# Tuning a minibinder against the enamine deaminase RidA

The target was RidA from Alphaproteobacteria: MTLPLQPSYHRRDFTHQEPFNLRALAPPSIRPPFARYSHGIAVPAGYRLVLTSGQLGIGSDEQIPADCEAQAELCFANIAAILAEDGMTLANIVRLNAYVTGREHMQGYMRVRDRQFPGTPPASTLMIVSGFTRPEFVVEIEAIAATPA

The starting design was a helical minibinder of 78 residues: MKVTEEERKEARKVALEFLREGLFLMAIAFLVRFGKKKGSPEHKSLGRKLFKVYKKNVNKSRKEIQKILIEELEKFYS

The two are predicted to dock like this:
């Protein structure tokens, strides 16, 4: 690795936001998280928020990949595009809600999620649901993102 | 505003770092944001091209996706 925690070139003008400046909440009085998520993320006053609608794994070509991982990649790609409309990236996400149609999809979703958040992970809910509007969909993801106004 | 040669080299370095780390959507977001901030339609277009390539290839392995994206990035900067 040629870069410190902060790059040696001071990339603040060209790179992603500061790695994470919001406080992750980790009370010692409860069980630590089972996976890569935070119990809570504190958002200070004066931050602006973007809340996305739930995203489904369908491409602009109307193709729905069979694999949950591929669908989750498309969900995150859609979320990234939505956030970009307000000058944000996936690094601004403070909370994820995700829904899969079976327990067999949980690991595939989590692999894709965890790759997006190498630093402090967002708060997260993952639920097993009976399905979506079309049976080909096996995952849906919605996000809350925050950044100073 | 015109991107300087030093800014162009730094942009390439940052995007490559994201791609090598497997943070594909961050690399894409960085290039679009860099293009908007510097008034560089070519960098915005690069970011949007990588986004389309990424979405087209979501069924492939992460290693294959990484290779494809790096090749497109290097073509632009060559």
């Amino acid at each position: 690795m040629t870069l410190p925690l902060q790059p040696s070139y001071h990339r603040r003008d060209f790179t992603h936001q500061e790695p994470f400046n919001l406080r992750a909440l980790a009370p010692p009085s409860i069980r630590p998280p089972f996976a890569r998520y935070s119990h809570g993320i504190a958002v200070p006053a004066g931050y602006r928020l973007v809340l996305t609608s739930g995203q489904l794994g369908i491409g602009s070509d109307e193709q729905i990949p069979a694999d949950c991982e591929a669908q989750a990649e498309l969900c995150f790609a859609n979320i990234a595009a939505i956030l970009a409309e307000d000058g944000m990236t996936l690094a601004n996400i403070v909370r994820l809600n995700a829904y899969v149609t079976g327990r067999e999809h949980m690991q595939g979703y989590m692999r894709v999620r965890d790759r997006q958040f190498p630093g402090t992970p967002p708060a997260s809910t993952l639920m097993i649901v009976s399905g979506f509007t079309r049976p080909e969909f096996v995952v849906e993801i919605e996000a809350i993102a925050a950044t100073p106004a | 505003m015109k991107v300087t040669e030093e800014e162009r080299k730094e942009a390439r370095k940052v995007a490559l770092e994201f791609l090598r780390e497997g943070l594909f959507l961050m690399a894409i977001a960085f290039l679009v944001r860099f293009g908007k901030k510097k008034g560089s339609p070519e960098h915005k277009s690069l970011g949007r091209k990588l986004f389309k390539v990424y979405k087209k290839n979501v069924n492939k392995s992460r290693k294959e996706i990484q290779k494809i994206l790096i090749e497109e990035l290097e073509k632009f900067y060559s």

The site took in a helical face of the target, where A77, A80, A81 and A84 lay between E73 and E85, along with the following loop and an N-terminal stretch bearing Y9, R11 and F14. Mutations always refer to the binder. All structures and binding outcomes here came from computation, not experiment.

## The loops and the first two helices

The first variant, N59->M, changed a loop residue that only grazed target P65 and A70. Predicted binding was diminished relative to the starting design. The methionine brushed only target A70, and the binder shifted, bringing its F18 and M26 against target Y9. The longer side chain apparently found no pocket to fill.

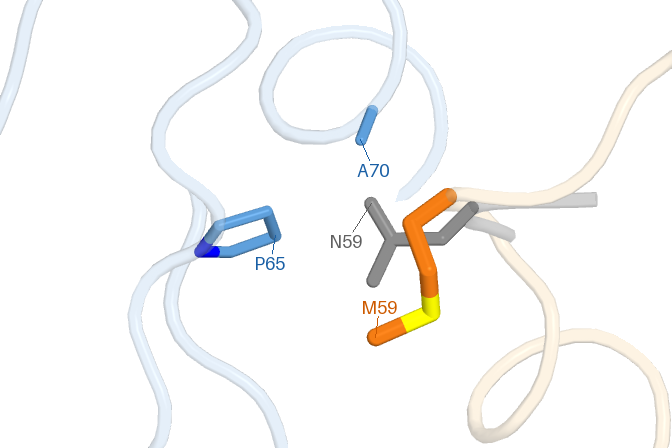
N59->M beside target P65 and A70, with the old side chain in gray, the new one in orange and target residues in blue. Here and below, any dashes link polar atoms that lie close in one sampled model; some don't hold up in repeat predictions, and the text doesn't count them.

L23->Q/F34->M/Y54->I replaced a loop leucine resting on target P118, a helix 2 phenylalanine with no steady partner, and a helix 3 tyrosine that lay on target E73 and A77 and hydrogen-bonded to the former. The combination was predicted to impair binding severely. The binder could not be placed reliably, and although losing the ring at 54 may have mattered, no mutation could be singled out.

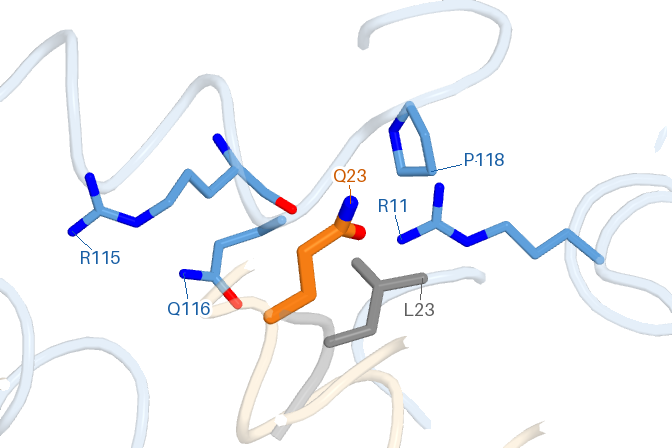
L23->Q near target R11, R115, Q116 and P118.

R33->I altered a helix 2 arginine in slight contact with target Q17. The binder carrying it fell far short of the starting design in predicted binding. No dependable pose emerged, and so faint an original contact did not explain the loss.

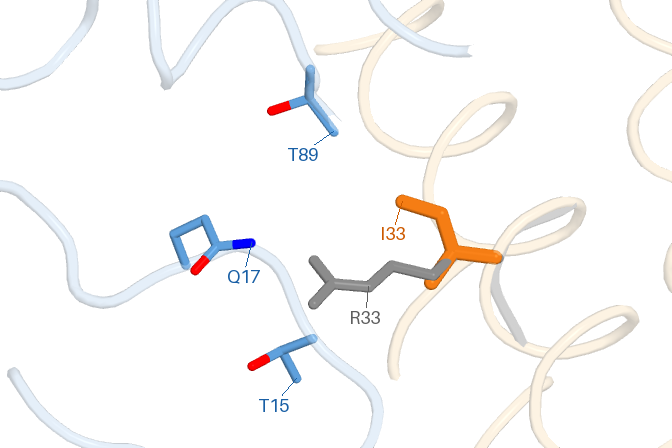
R33->I laid onto the earlier design's pose, with target T15, Q17 and T89.

F30->M, also in helix 2, replaced a ring that skimmed target T15. The modelled binder was neither tighter nor looser, and the mutation was not kept. Methionine settled against target F14 and T15, suggesting that either hydrophobic side chain could serve here.

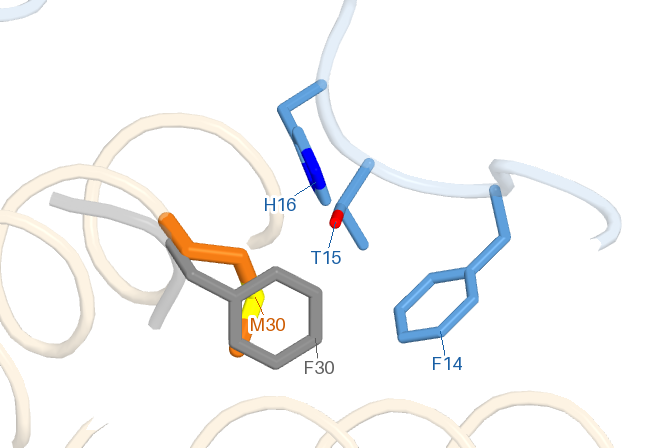
F30->M with target F14, T15 and H16.

E10->Q/E17->W/N59->E changed two helix 1 glutamates, the first lying against target F14 and the second salt-bridged to target R11, plus the asparagine near target P65 and A70. With these applied, predicted binding went down sharply, and the pose became uncertain. Losing the charge pair was one possible cause.

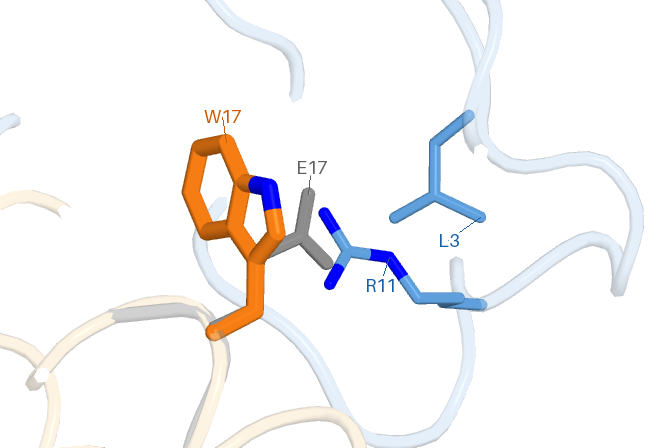
E17->W overlaid on the earlier design's pose, near target L3 and R11.

The next variant examined F18->I, at a helix 1 position that leaned on target H16. Computed binding was greatly diminished, leaving the starting design as the best so far. There was no reliable pose to inspect, but a short, branched side chain may have been unable to replace the ring's broad surface.

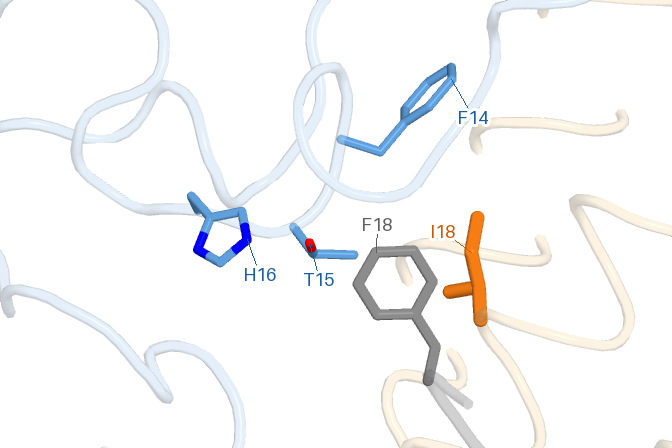
F18->I with target F14, T15 and H16.

## The target's helical face and its borders

R33->I/K37->R/Y54->F combined changes to the arginine grazing target Q17, a helix 2 lysine without a steady contact, and the tyrosine on target E73 and A77. Together they were predicted to improve binding greatly, and all three were carried forward in the new best design so far.

The binder shifted, and its I33 nestled among target F14, A84, G87 and M88, a largely nonpolar patch suited to isoleucine. Binder R37 brushed target G87, while F54 kept the tyrosine's packing without its hydrogen bond. Binder V32, F34 and K36 gained contacts with target A84, Y9 and E85, respectively, and binder F51 left target A77. Since R33->I alone had fared badly, its effect probably depended on the accompanying mutations and the altered pose.

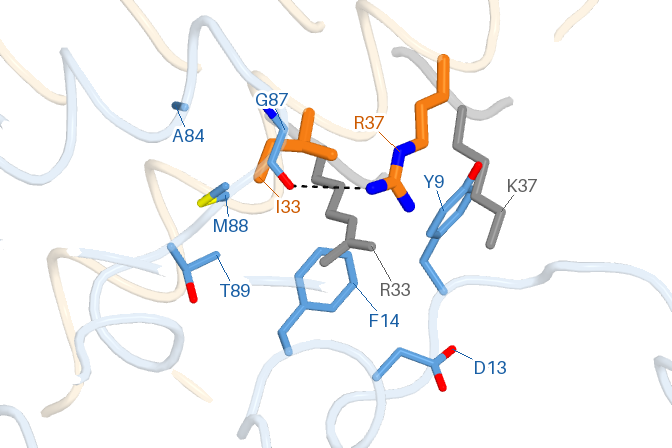
R33->I/K37->R among target Y9, F14, A84, G87 and M88.

E6->Y put a ring at a helix 1 position with no lasting target contact. This variant matched the best design so far in predicted binding and was set aside. The tyrosine just reached target Y9, probably burying too little surface to matter.

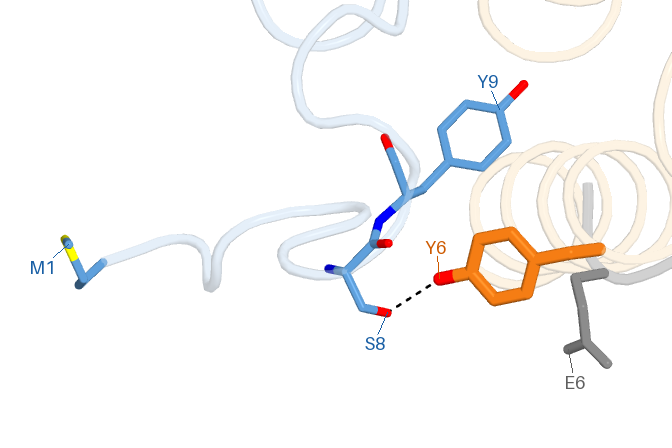
E6->Y near target M1, S8 and Y9.

M26->Y/R37->K/R62->K changed a helix 2 methionine lying on target F14, T89 and A91, the arginine beside target G87, and a helix 4 arginine that formed a salt bridge with target E73 while resting against the like-charged target R115. The binder was predicted to be neither tighter nor looser, so none was retained.

Binder Y26 added contacts with target T15, L90 and Q116, and hydrogen-bonded to the backbone of target A91 and Q116. Binder K37 and K62 merely brushed target M1 and R115, respectively, and the salt bridge disappeared. Gains at one position may have offset losses at another.

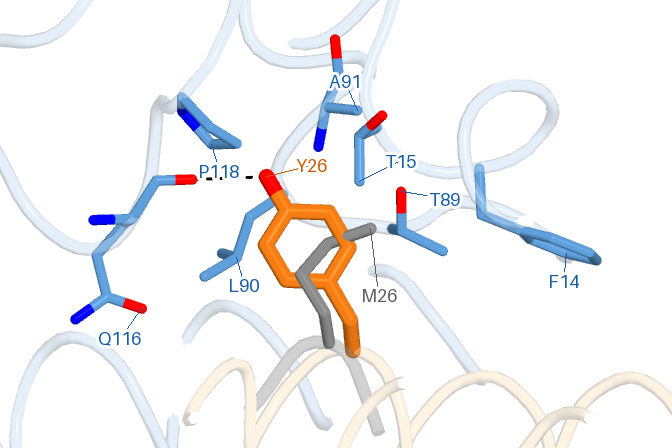
M26->Y with target F14, T15, T89, L90, A91 and Q116.

E10->H/E21->Q/R62->H replaced a glutamate now grazing target H10, another helix 1 glutamate paired with target R11, and the arginine paired with target E73. When they were applied, computed binding dropped steeply. Neither new helix 1 residue held a steady contact, though binder H62 hydrogen-bonded to target E73 and R115. Binder V14 and F18 also lost their packing against target R11, as did binder I33 against target F14. Removing two salt bridges at once was a plausible cause.

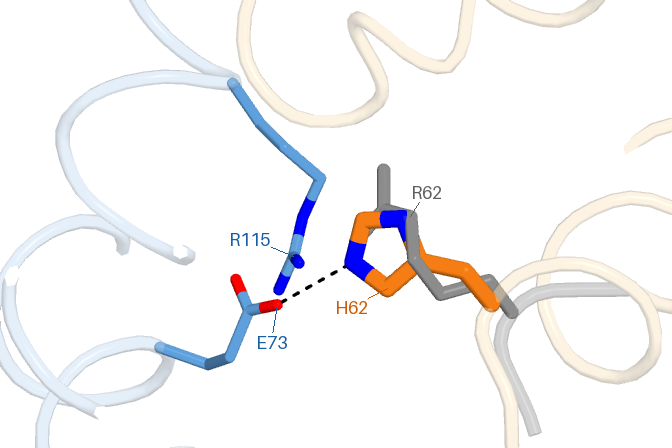
R62->H beside target E73 and R115.

F54->D was examined next, exchanging the ring that covered target E73 and A77 for a small acid. Predicted binding was greatly diminished, and no trustworthy pose remained. Aspartate probably both removed nonpolar packing and brought a negative charge close to the target's glutamate.

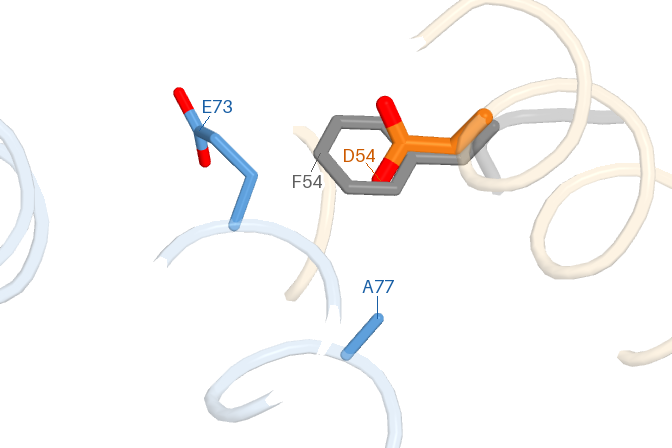
F54->D laid onto the earlier design's pose, with target E73 and A77.

E17->D/L25->A/F34->L trimmed a glutamate now only skimming target R11, a helix 2 leucine seated on target F76, A77 and L90, and the ring against target Y9. The set was predicted to impair binding heavily. Binder D17 and L34 kept their predecessors' contacts, but A25 reached only target A77, and several other contacts rearranged. Uncovering the target's hydrophobic F76 and L90 seemed the likeliest cause, though L25->A was not tested alone.

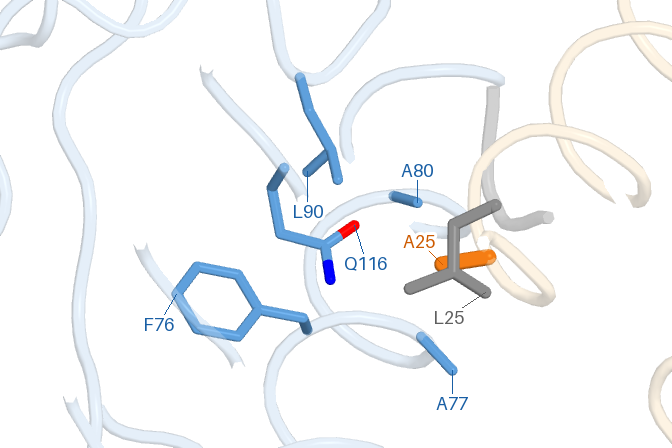
L25->A with target F76, A77, A80 and L90.

## The target's N-terminal stretch and binder helix 2

V14->D/E17->W/R62->W altered a helix 1 valine against target H10 and R11, the glutamate near target R11, and the arginine contacting target E73 and R115. The binder carrying them greatly underperformed the best design so far in modelled binding. Its placement was unresolved, so the loss of valine packing and of the salt bridge to target E73 remained only possible explanations.

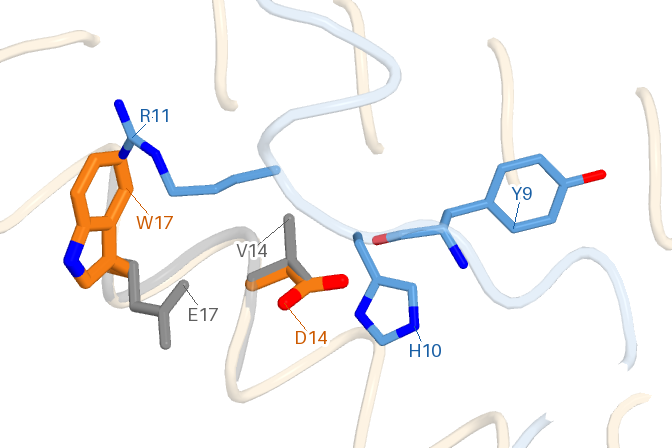
V14->D/E17->W overlaid on the earlier design's pose, near target Y9, H10 and R11.

M26->K/I33->W/R37->I changed three helix 2 residues: the methionine on target F14, T89 and A91, the isoleucine among target F14, A84, G87 and M88, and the arginine beside target G87. The prediction was a far looser binder, with no dependable pose. Tryptophan may have crowded the isoleucine's niche, or lysine may have put a charge where it was costly to bury.

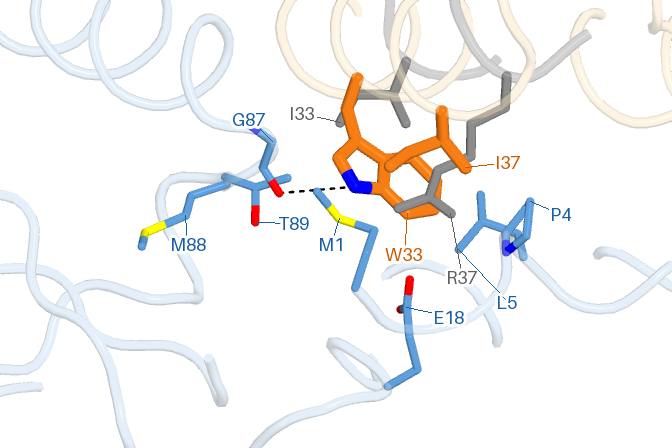
I33->W/R37->I near target M1, P4, L5, G87, M88 and T89.

M26->T/R37->Y/N59->V revisited that methionine and arginine, along with the loop asparagine near target P65 and A70. With these in place, predicted binding stayed flat, and they were not kept. Binder T26 retained only target F14, binder Y37 reached target L3, and the valine made the same faint contacts as the asparagine. Binder K36 lost a salt bridge to target E85, and binder V58 left target A70. The tyrosine may have compensated, or the lost contacts may have contributed little.

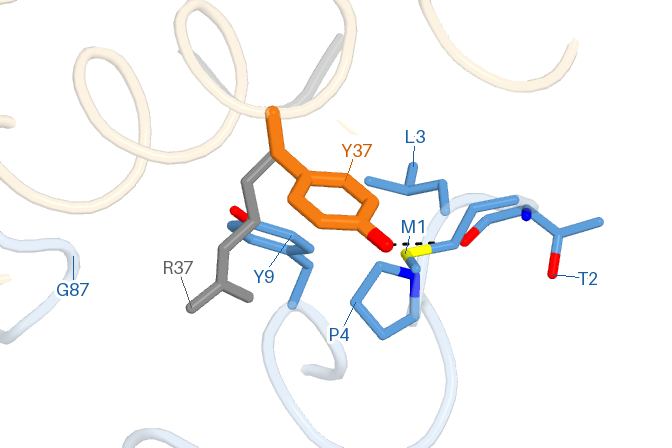
R37->Y with target M1, L3, Y9 and G87.

The next variant examined I28->A, at a helix 2 position with no steady target contact. Predicted binding was enhanced, and this became the best design so far. Alanine made no steady contact either. Binder L25 gained target A80, while binder V14, L23 and M26 lost packing against target R11, P118 and A91, respectively. These contacts did not clearly explain the gain, though a smaller side chain may have let the helices settle differently.

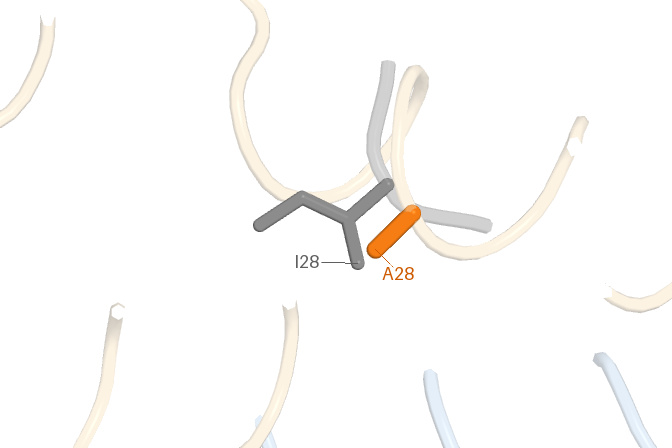
I28->A, with no target residue close enough to be drawn.

## Around the target's E73 and E85

V14->I/K36->T/R62->D changed the valine, now grazing target Y9, a helix 2 lysine lying against target E85, and the arginine salt-bridged to target E73. The combination was predicted to impair binding. Binder I14 lay against target Y9 and H10, but T36 and D62 had no steady partners. The extra packing apparently could not make up for removing two positive side chains from beside the target's acids.

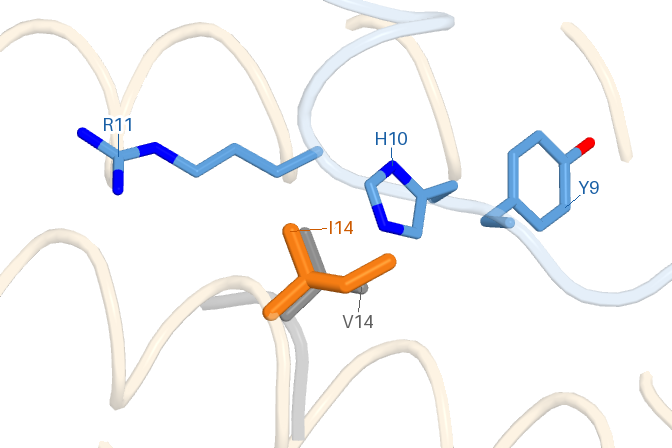
V14->I near target Y9, H10 and R11.

F54->L exchanged the ring on target E73 and A77 for a smaller hydrophobic group. The resulting binder underperformed the best design so far in computed binding. Leucine made only glancing contact with target A77, suggesting that this position needed the reach and flat face of a ring as well as nonpolar character.

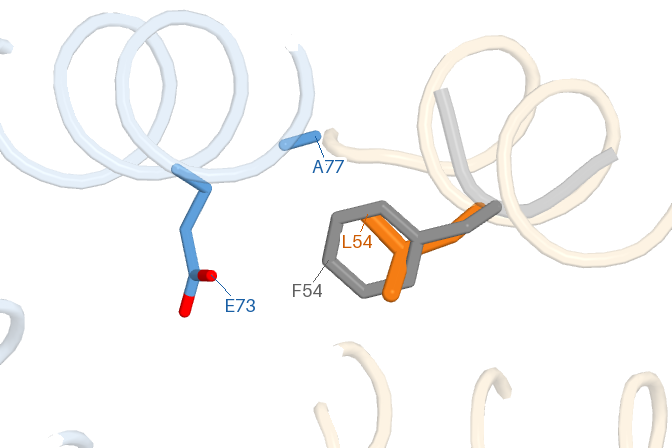
F54->L beside target E73 and A77.

I33->R/K55->T/R62->D replaced the isoleucine in the patch around target F14 and M88, a helix 3 lysine that lay across target L74 and A77 and hydrogen-bonded to target N78, and the arginine paired with target E73. The modelled binder was far looser than the best design so far.

Binder R33 touched only target G87, and D62 had no steady partner. In a shifted pose, binder T55 met target G59 and L74 and hydrogen-bonded to target S60, while binder K52 and K56 reached target S60 and D61. Meanwhile binder L25 lost target F76 and L90, and binder F54 lost target E73. The new polar contacts were probably a poor trade for central packing.

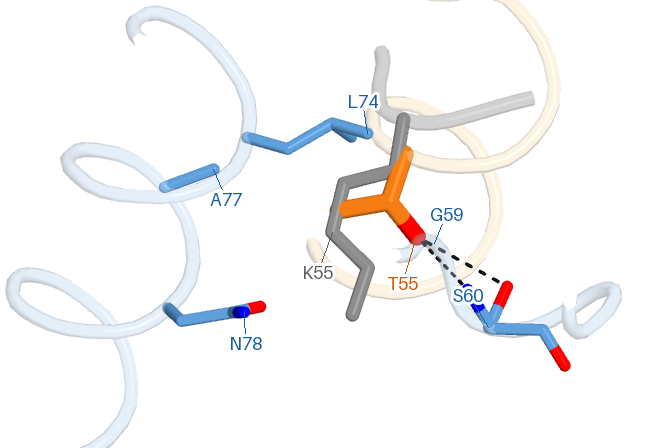
K55->T with target G59, S60, L74, A77 and N78.

## The interface as a whole

The best design overall carried I28->A/R33->I/K37->R/Y54->F and was predicted, with a confidently modelled interface, to bind far better than the start.

Its sequence was: MKVTEEERKEARKVALEFLREGLFLMAAAFLVIFGKRKGSPEHKSLGRKLFKVFKKNVNKSRKEIQKILIEELEKFYS

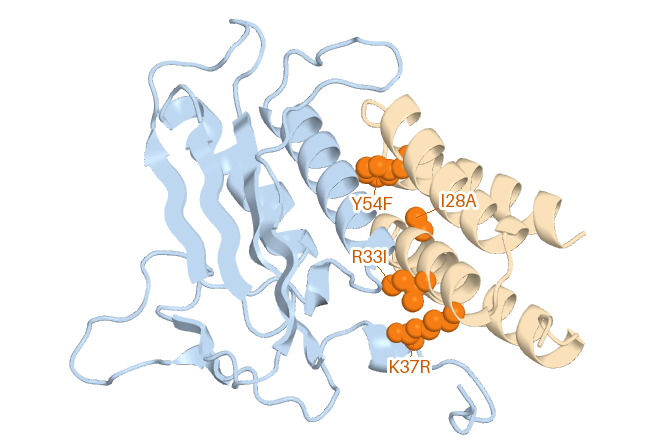
The final complex, with the target in pale blue, the binder in pale orange and side chains that differ from the start as orange spheres.

The predictions favored a hydrophobic cover for the target's alanine-rich helix and adjoining loop. On the binder, this meant leucine at 25 against target F76 and L90, phenylalanine at 54 over target E73 and A77, and isoleucine at 33 near target F14 and M88, the last favored only when introduced with K37->R/Y54->F. Binder V32, F51 and V58 extended that surface, a ring at 18 faced the target's N-terminal stretch, and alanine was preferred to isoleucine at 28. Around these, the favored design paired binder E21 with target R11, binder R48 with target E85 and binder R62 with target E73, while binder K55 hydrogen-bonded to target N78.

Binder positions 6, 26, 30 and 37 tolerated some substitutions without predicted gain. The predictions argued against replacing the rings at 18 and 54 with smaller side chains. Less directly, since the evidence came from combined mutations, they also disfavored shrinking binder L25, putting tryptophan or arginine in place of its I33, and stripping away the charges that complemented the target's rim.